Mutating a minibinder against ribosomal protein S9

The target is 30S ribosomal protein S9 from Bacteria candidate phyla.

Target sequence: MSTVGKRKTAVARIRLFQKGKNKITVNEKDYKDYFQTEDMQGKVREPIDKMKITDKFDISILVKGGGLDAQAEATAHGIARALVKLDEEAYRKRLRKEELLTRDSRKKERKKPGLKRARKAPRWSKR

Starting binder sequence: GEEELRPYKSFLAELGRYIERYKEMLARGDYESEAEARYYRAVIEDVEREYRELEREIEEMERQQ

This is the structural model for those sequences.
């Protein structure tokens, strides 16, 4: 399964192979040798961990442009897209649910105002 | 230069190795169903297309040297 991930000027070309040995390669190196911080390594693994995948894949990644943090984010984006394509309905639903839960942990003024200022909205009590 | 192209050529070689691996798996009947076999035949075609596209991309980069 092949996809592209992007972040700022960073572009990651992703190729996911089934029946692998859980090998992740970035620009001819193991991903831990290329992305050397726990934060960047965690970004790369996050899509895989969230999908609770038991199948063994190999993932080959070719990155260019931007800095290492942007490249790690582009890589994560591309991997997530590859997993969605692999099992479109099941993986896509799981991945969206996890992202929504993560993003909404910082809800600001997004309290439910209902129909904001919609005073003329139809109501069941308007008989 | 050659340093810039090395990751691209390595990635191309990886595509080639996976194509061969999947073809060998199909030839041995190393699959659980006909649906699985059809899936891997389609994967091989897709990877072969990507291989040719990347090969052309590498050739173009070499010409700009």
């Amino acid at each position: 399964m092949s996809t592209v991930g992007k972040r700022k000027t960073a572009v990651a070309r992703i190729r996911l192979f089934q029946k692998g040995k859980n090998k992740i390669t970035v620009n001819e190196k193991d991903y831990k040798d290329y992305f050397q911080t726990e934060d960047m390594q965690g970004k790369v693994r996050e899509p895989i961990d969230k999908m609770k995948i038991t199948d063994k894949f190999d993932i080959s990644i070719l990155v260019k442009g931007g800095g290492l943090d942007a490249q790690a984010e582009a890589t994560a984006h591309g991997i997530a897209r590859a997993l969605v394509k692999l099992d479109e309905e099941a993986y896509r639903k799981r991945l969206r649910k996890e992202e929504l839960l993560t993003r909404d942990s910082r809800k600001k003024e997004r309290k439910k105002p209902g129909l904001k200022r919609a005073r003329k909205a139809p109501r069941w009590s308007k008989r | 230069g050659e340093e810039e192209l090395r990751p691209y050529k390595s990635f191309l070689a990886e595509l080639g190795r996976y194509i061969e691996r999947y073809k060998e798996m199909l030839a041995r009947g190393d699959y659980e169903s006909e649906a699985e076999a059809r899936y891997y035949r389609a994967v091989i075609e897709d990877v072969e297309r990507e291989y040719r596209e990347l090969e052309r991309e590498i050739e173009e980069m070499e010409r700009q040297q």

All the structures and binding changes here are computed by a model, and none is measured.

The mutant with binder serine 10 changed to tyrosine shows better predicted binding. Ser10, in the first helix, rests against the target's Glu28. Tyrosine keeps that contact and also reaches the target's Thr25, so the ring probably helps by covering more surface. Nearby, binder Glu14 gains a salt bridge to the target's Lys23. This mutant becomes the template, the best design so far and the base for further mutations.

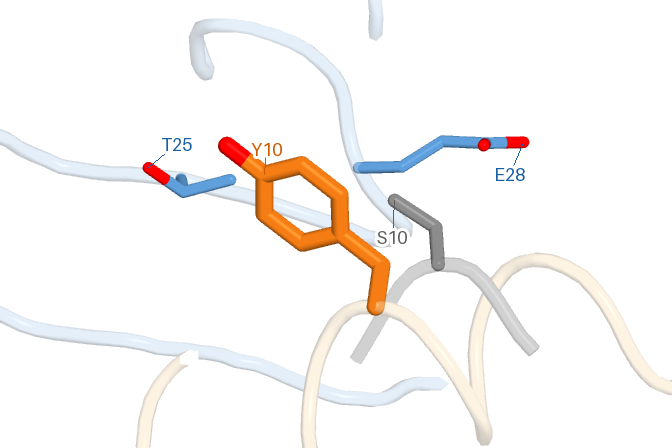
Serine 10 to tyrosine, with the old side chain in gray, the new one in orange, and target residues Thr25 and Glu28 in blue. Dashes in these pictures mark polar contacts in a single prediction; only those that persist from model to model count as bonds in the text.

The modeled complex suggests that changing valine 47 to aspartate greatly loosens binding. Val47, in the binder's second helix, lies against the target's Arg15 and Phe17. Aspartate might seem a natural partner for arginine, but the model cannot place this mutant reliably. A likely cost is stripping water from a charged group in a spot that suits a nonpolar one.

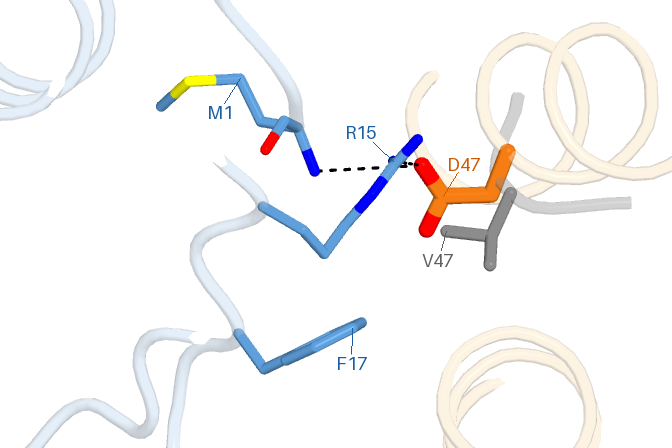
Valine 47 to aspartate, with target residues Met1, Arg15 and Phe17.

With aspartate 30 changed to leucine, the binder is expected to fall short of the template. Asp30 sits in the loop between the helices and only grazes the target's Lys19. Leucine makes no lasting contact, and binder Leu15 loses its packing against the target's Phe17. Aspartate often stabilizes turns, so the effect may come through the shape of the loop.

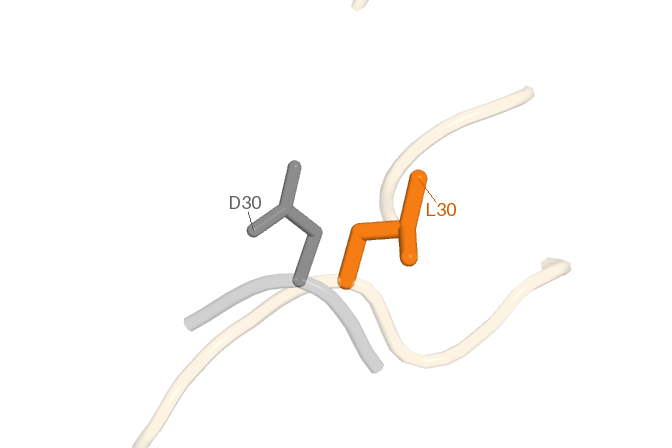
Aspartate 30 to leucine, with no target residue near enough to be drawn.

For glutamate 50 to tryptophan, the predicted effect on binding is strongly unfavorable. Glu50, in the binder's second helix, forms a salt bridge with the target's Arg15. The mutant has no dependable docked position, so its contacts are unknown. Losing the negative charge and adding a bulky ring could both contribute.

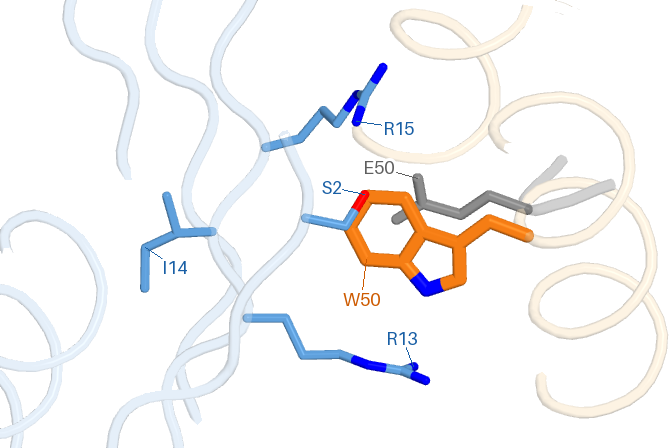
Glutamate 50 to tryptophan, with target residues Ser2, Arg13, Ile14 and Arg15.

Compared with the template, the binder carrying methionine 25 to histidine shows a loss of predicted affinity. Met25, late in the first helix, leans on the target's Lys19, and histidine fails to hold that contact. Binder Tyr40 also lets go of Lys19, and binder Leu15 of the target's Phe17. Flexible, nonpolar methionine probably follows the lysine's carbon chain better than a rigid, polar ring can.

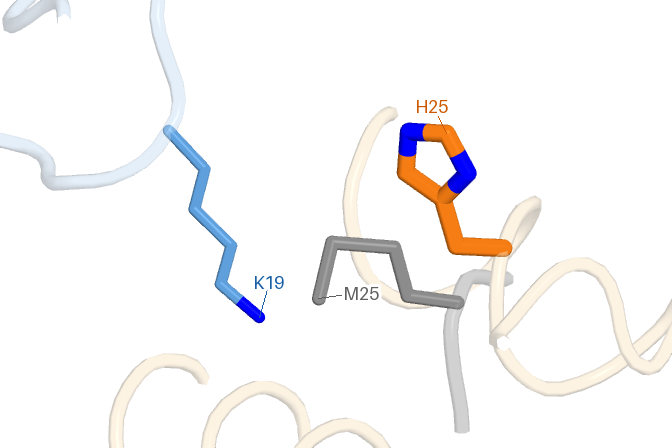
Methionine 25 to histidine, with target residue Lys19.

When glutamate 50 becomes serine, the modeled complex is weaker. Serine still interacts with the target's Arg15, but through a hydrogen bond in place of the salt bridge. The setback is smaller than with tryptophan, which suggests that a small polar group can do part of the job of an acid here. The template keeps Glu50.

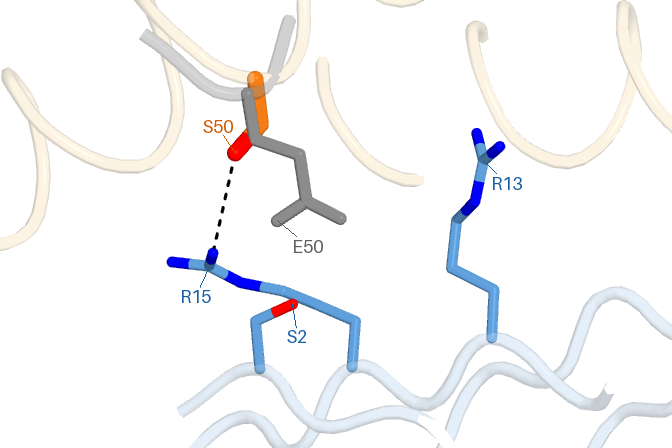
Glutamate 50 to serine, with target residues Ser2, Arg13 and Arg15.

The tyrosine 18 to arginine mutant shows much poorer predicted binding. Tyr18, in the binder's first helix, sits against the target's Phe17 and Asp58 and hydrogen bonds to Asp58. Arginine touches both and forms a salt bridge with Asp58, but binder Glu14 loses its links to the target's Lys23 and Ser60. The new charge pair apparently cannot make up for losing the ring and disturbing the neighbors.

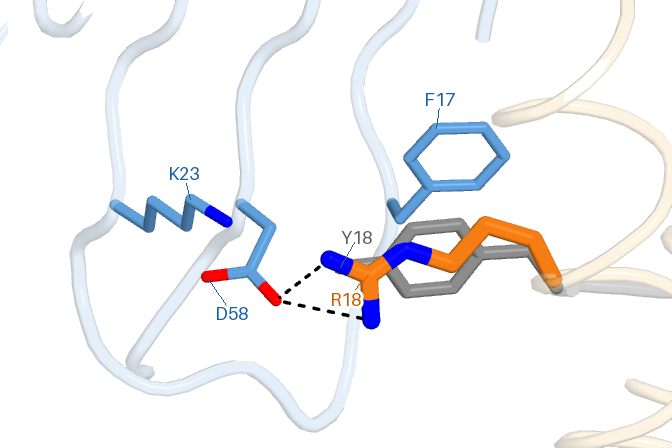
Tyrosine 18 to arginine, with target residues Phe17, Lys23 and Asp58.

Modeling suggests that glutamate 14 to proline loosens the binder's hold considerably. Glu14 lies midway along the first helix, making a salt bridge to the target's Lys23 and a hydrogen bond to its Ser60. The mutant's placement on the target is uncertain. Proline can make neither side-chain bond, and because it lacks a backbone NH, it may also distort the helix.

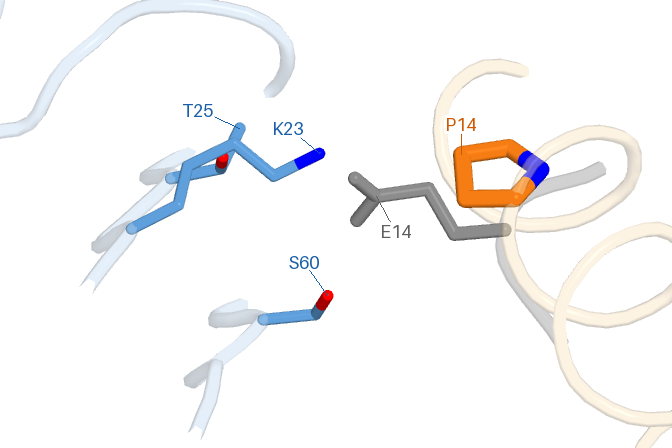
Glutamate 14 to proline, laid onto the template's pose, with target residues Lys23, Thr25 and Ser60.

Given proline 7 to tyrosine, the mutant is expected to bind far less well than the template. Pro7, early in the binder's first helix, touches the target's Asn27. Tyrosine reaches both Asn27 and Glu28, but binder Arg6 loses the target's Glu28, Tyr10 loses Thr25, and Glu14 loses its bridge to Lys23. The large ring seems to win its extra contact by unseating this end of the helix.

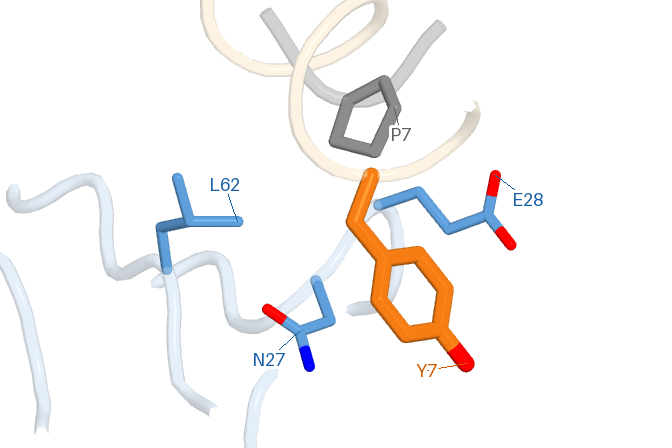
Proline 7 to tyrosine, with target residues Asn27, Glu28 and Leu62.

The computed verdict on proline 7 to phenylalanine is strongly unfavorable. Where the binder's proline rests on the target's Asn27, there is now another large ring, and the model finds no convincing way to dock the mutant. Since both aromatics fare badly, tyrosine's hydroxyl is unlikely to be the problem. Their bulk, or the loss of proline's backbone constraint, is a more plausible cause.

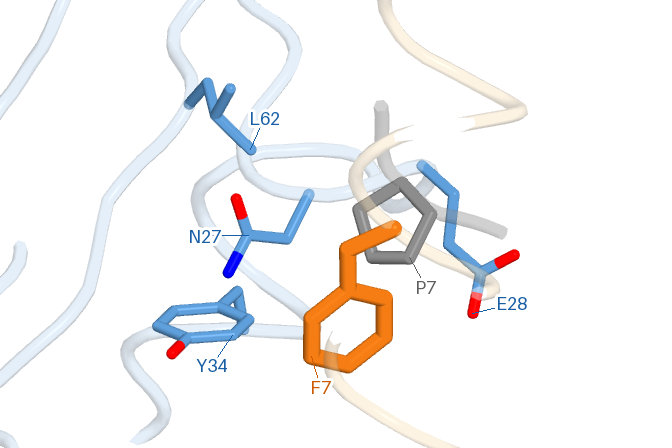
Proline 7 to phenylalanine, with target residues Asn27, Glu28, Tyr34 and Leu62.

Relative to the template, the binder with glutamate 57 changed to leucine shows a large drop in predicted affinity. Glu57, far along the second helix, forms a salt bridge with the target's Arg13. Leucine suits a helix but has no charge to offer, and the mutant's binding position is unresolved. That one charge pair may be an important anchor for the second helix.

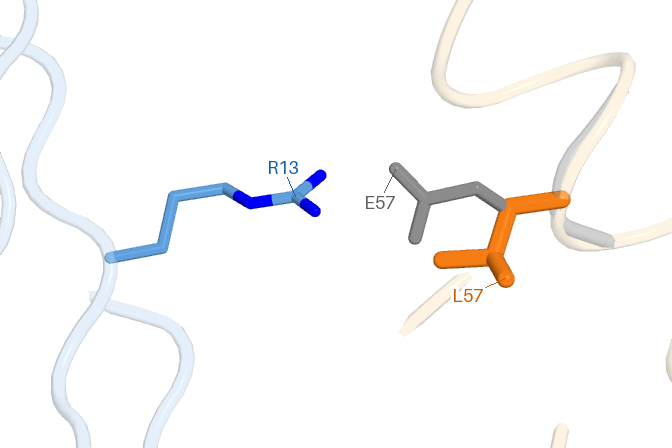
Glutamate 57 to leucine, laid onto the template's pose, with target residue Arg13.

When arginine 21 is replaced by tyrosine, the complex is predicted to be about as tight as before. Arg21, in the binder's first helix, makes a salt bridge with the target's Asp58, whereas tyrosine hydrogen bonds to the backbone of the target's Lys19. The exchange looks roughly even, so this salt bridge seems dispensable. The template stays as it is.

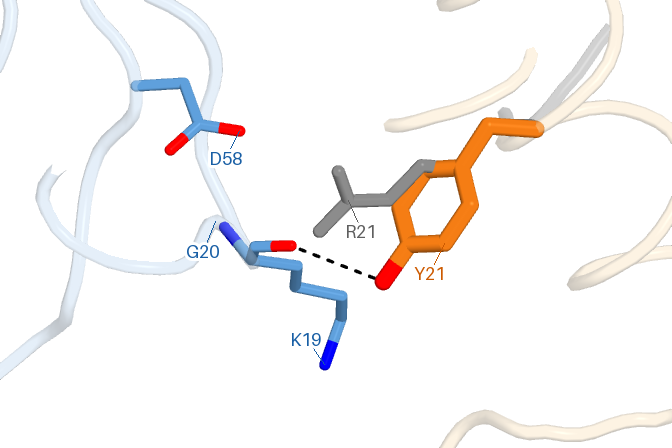
Arginine 21 to tyrosine, with target residues Lys19, Gly20 and Asp58.

The arginine 21 to lysine mutant shows better binding in the model. It too trades the bridge to the target's Asp58 for a hydrogen bond to the backbone of the target's Lys19. Tyrosine makes the same trade without a gain, so the contacts alone do not explain the difference. Perhaps a slim, charged side chain suits the backbone better. Lys21 joins Tyr10 in the template.

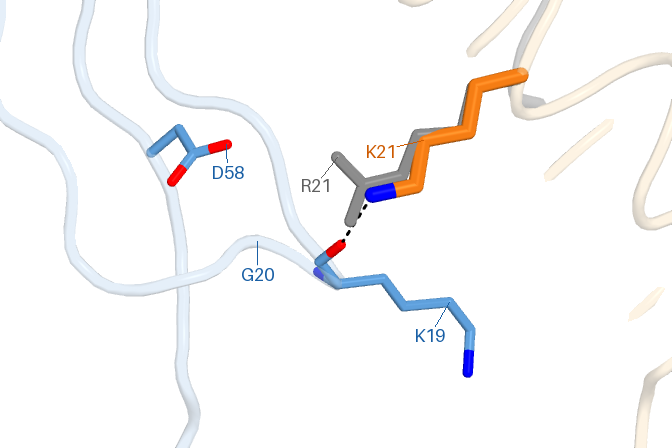
Arginine 21 to lysine, with target residues Lys19, Gly20 and Asp58.

The predicted complex indicates that tyrosine 10 to alanine sharply weakens binding. Binder Tyr10 spans the target's Thr25 and Glu28, while alanine touches only Glu28, as the original serine does. Both small residues trail tyrosine, which supports the idea that this position benefits from a side chain large enough to reach Thr25.

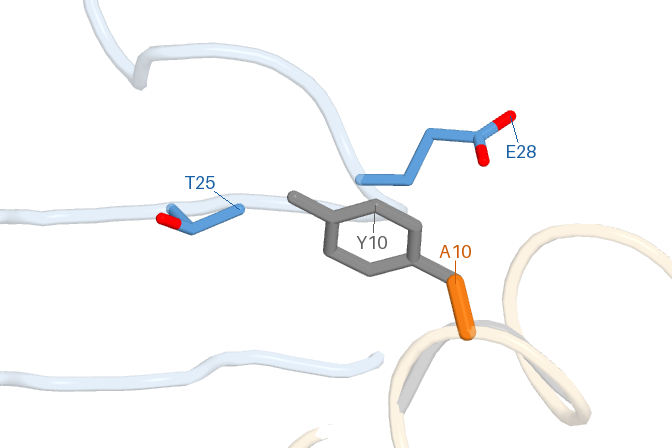
Tyrosine 10 to alanine, with target residues Thr25 and Glu28.

With glutamate 50 switched to lysine, the mutant is expected to fall far below the template in binding. In the current template, binder Glu50 forms salt bridges with the target's Arg13 and Arg15 and hydrogen bonds to its Ser2. No trustworthy arrangement emerges for the mutant, but a positive charge would probably be repelled by the two arginines. All three replacements point to a preference for an acid here.

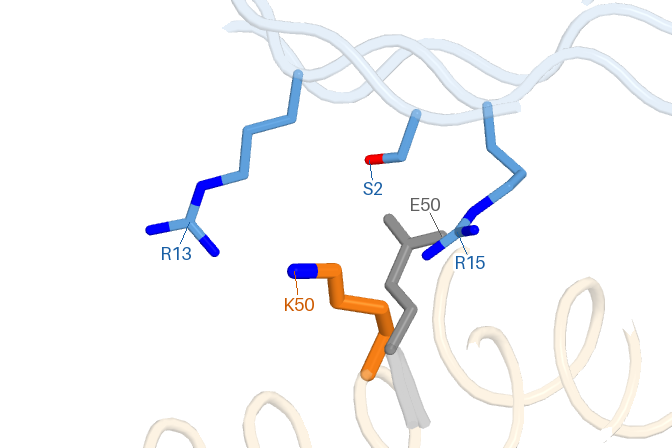
Glutamate 50 to lysine, with target residues Ser2, Arg13 and Arg15.

Tyrosine 18 to histidine has a favorable predicted effect on binding. Histidine preserves the packing against the target's Phe17 and Asp58 and the hydrogen bond to Asp58. Binder Lys21 also gains a hydrogen bond to the backbone of the target's Gln18. Taken with the arginine mutant, this suggests that the site suits a ring that can hydrogen bond, and a smaller one may let Lys21 settle closer. His18 enters the template.

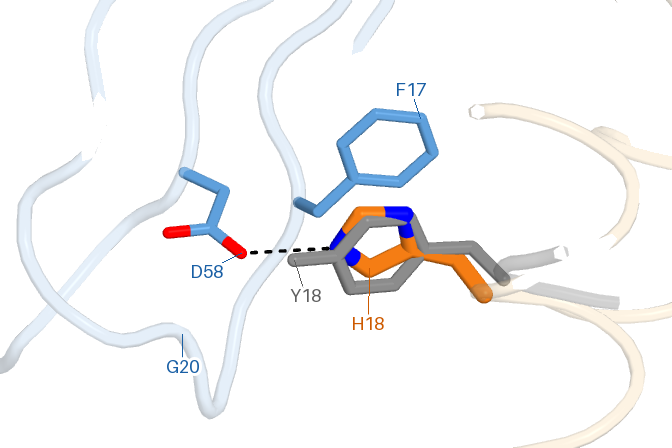
Tyrosine 18 to histidine, with target residues Phe17, Gly20 and Asp58.

Against this template, the binder carrying phenylalanine 11 to tryptophan shows a steep loss of computed affinity. Phe11, in the first helix, nestles on the target's strands at Arg13, Arg15, Ser60, Ile61 and Leu62. Tryptophan touches all of these and adds the target's Ile14. However, binder Leu15 loses the target's Arg15, and binder Glu36 loses its salt bridge to the target's Lys19. The larger ring may pry other parts of the interface apart.

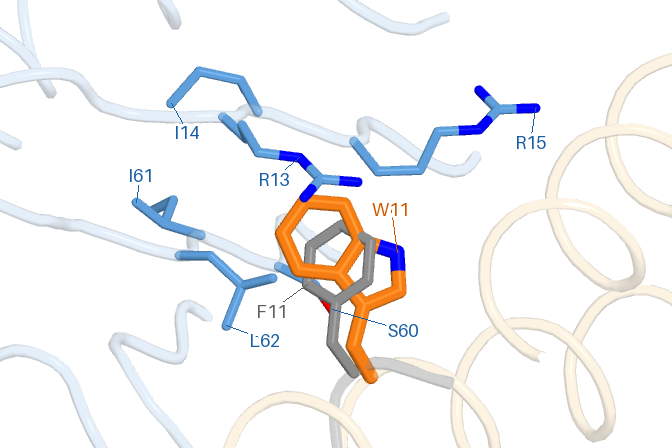
Phenylalanine 11 to tryptophan, with target residues Arg13, Ile14, Arg15, Ser60, Ile61 and Leu62.

When glutamate 45 is changed to arginine, the modeled complex is essentially no different in strength. Neither side chain at this position in the binder's second helix stays in contact with the target, which is probably why reversing the charge is tolerated. Binder Tyr40 picks up a contact with the target's Gln18, to no clear benefit. The template keeps Glu45.

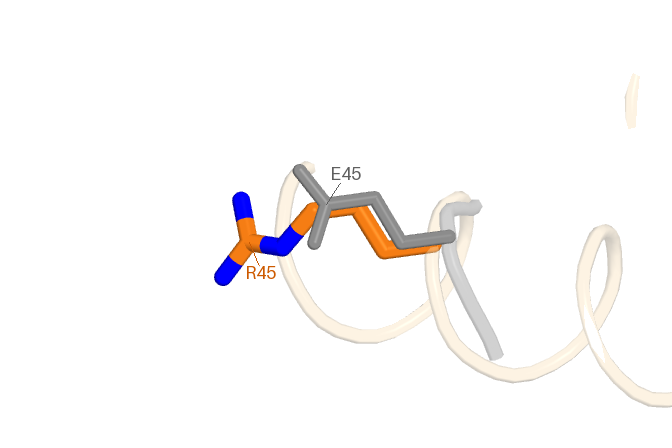
Glutamate 45 to arginine, with no target residue near enough to be drawn.

The glutamate 14 to leucine mutant shows far poorer predicted binding. In this template, binder Glu14 only brushes the target's Phe17 and Ser60, and leucine does the same, so the contacts do not account for the loss. Leucine is comfortable in helices, which hints that proline's poor result may also involve losing glutamate's charge or polarity.

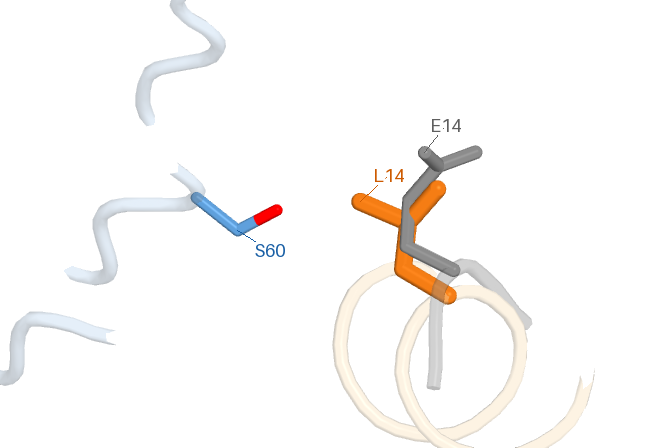
Glutamate 14 to leucine, with target residue Ser60.

The best design overall carries three mutations: serine 10 to tyrosine, tyrosine 18 to histidine and arginine 21 to lysine. It is predicted to bind far better than the starting design, and its interface is modeled with confidence.

Final binder sequence: GEEELRPYKYFLAELGRHIEKYKEMLARGDYESEAEARYYRAVIEDVEREYRELEREIEEMERQQ

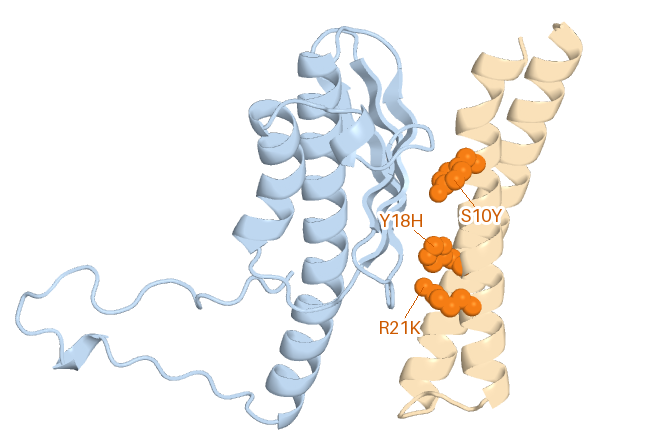
The whole final complex, with the target in pale blue, the binder in pale orange, and the side chains that differ from the start as orange spheres.

The predictions favor a first helix whose side chains are closely sized to the target's surface. That means phenylalanine at binder position 11 on the strands around the target's Ile61, a large ring such as tyrosine at 10 over the target's Thr25 and Glu28, and proline at 7 beside the target's Asn27. Further along, they favor histidine at 18 against the target's Phe17 and Asp58, lysine at 21 bonding to the backbone of its Gln18 and Lys19, and flexible methionine at 25 along its Lys19.

On the second helix, the predictions favor acids facing the target's Arg13 and Arg15, especially glutamates at binder positions 50 and 57, with nonpolar valine at 47. Binder Asp46 and Glu36 also pair with the target's Arg15 and Lys19, respectively, though neither is tested by mutation. Glu14 and Asp30 in the binder look worth keeping despite their faint contacts, while position 45 tolerates a charge reversal.

The changes the predictions disfavor are aromatics at binder position 7, small residues at 10, tryptophan at 11, proline or leucine at 14, arginine at 18, histidine at 25, leucine at 30, aspartate at 47, and removing the negative charge at 50 or 57. On this target, a new contact tends to be favored when the neighboring ones survive it.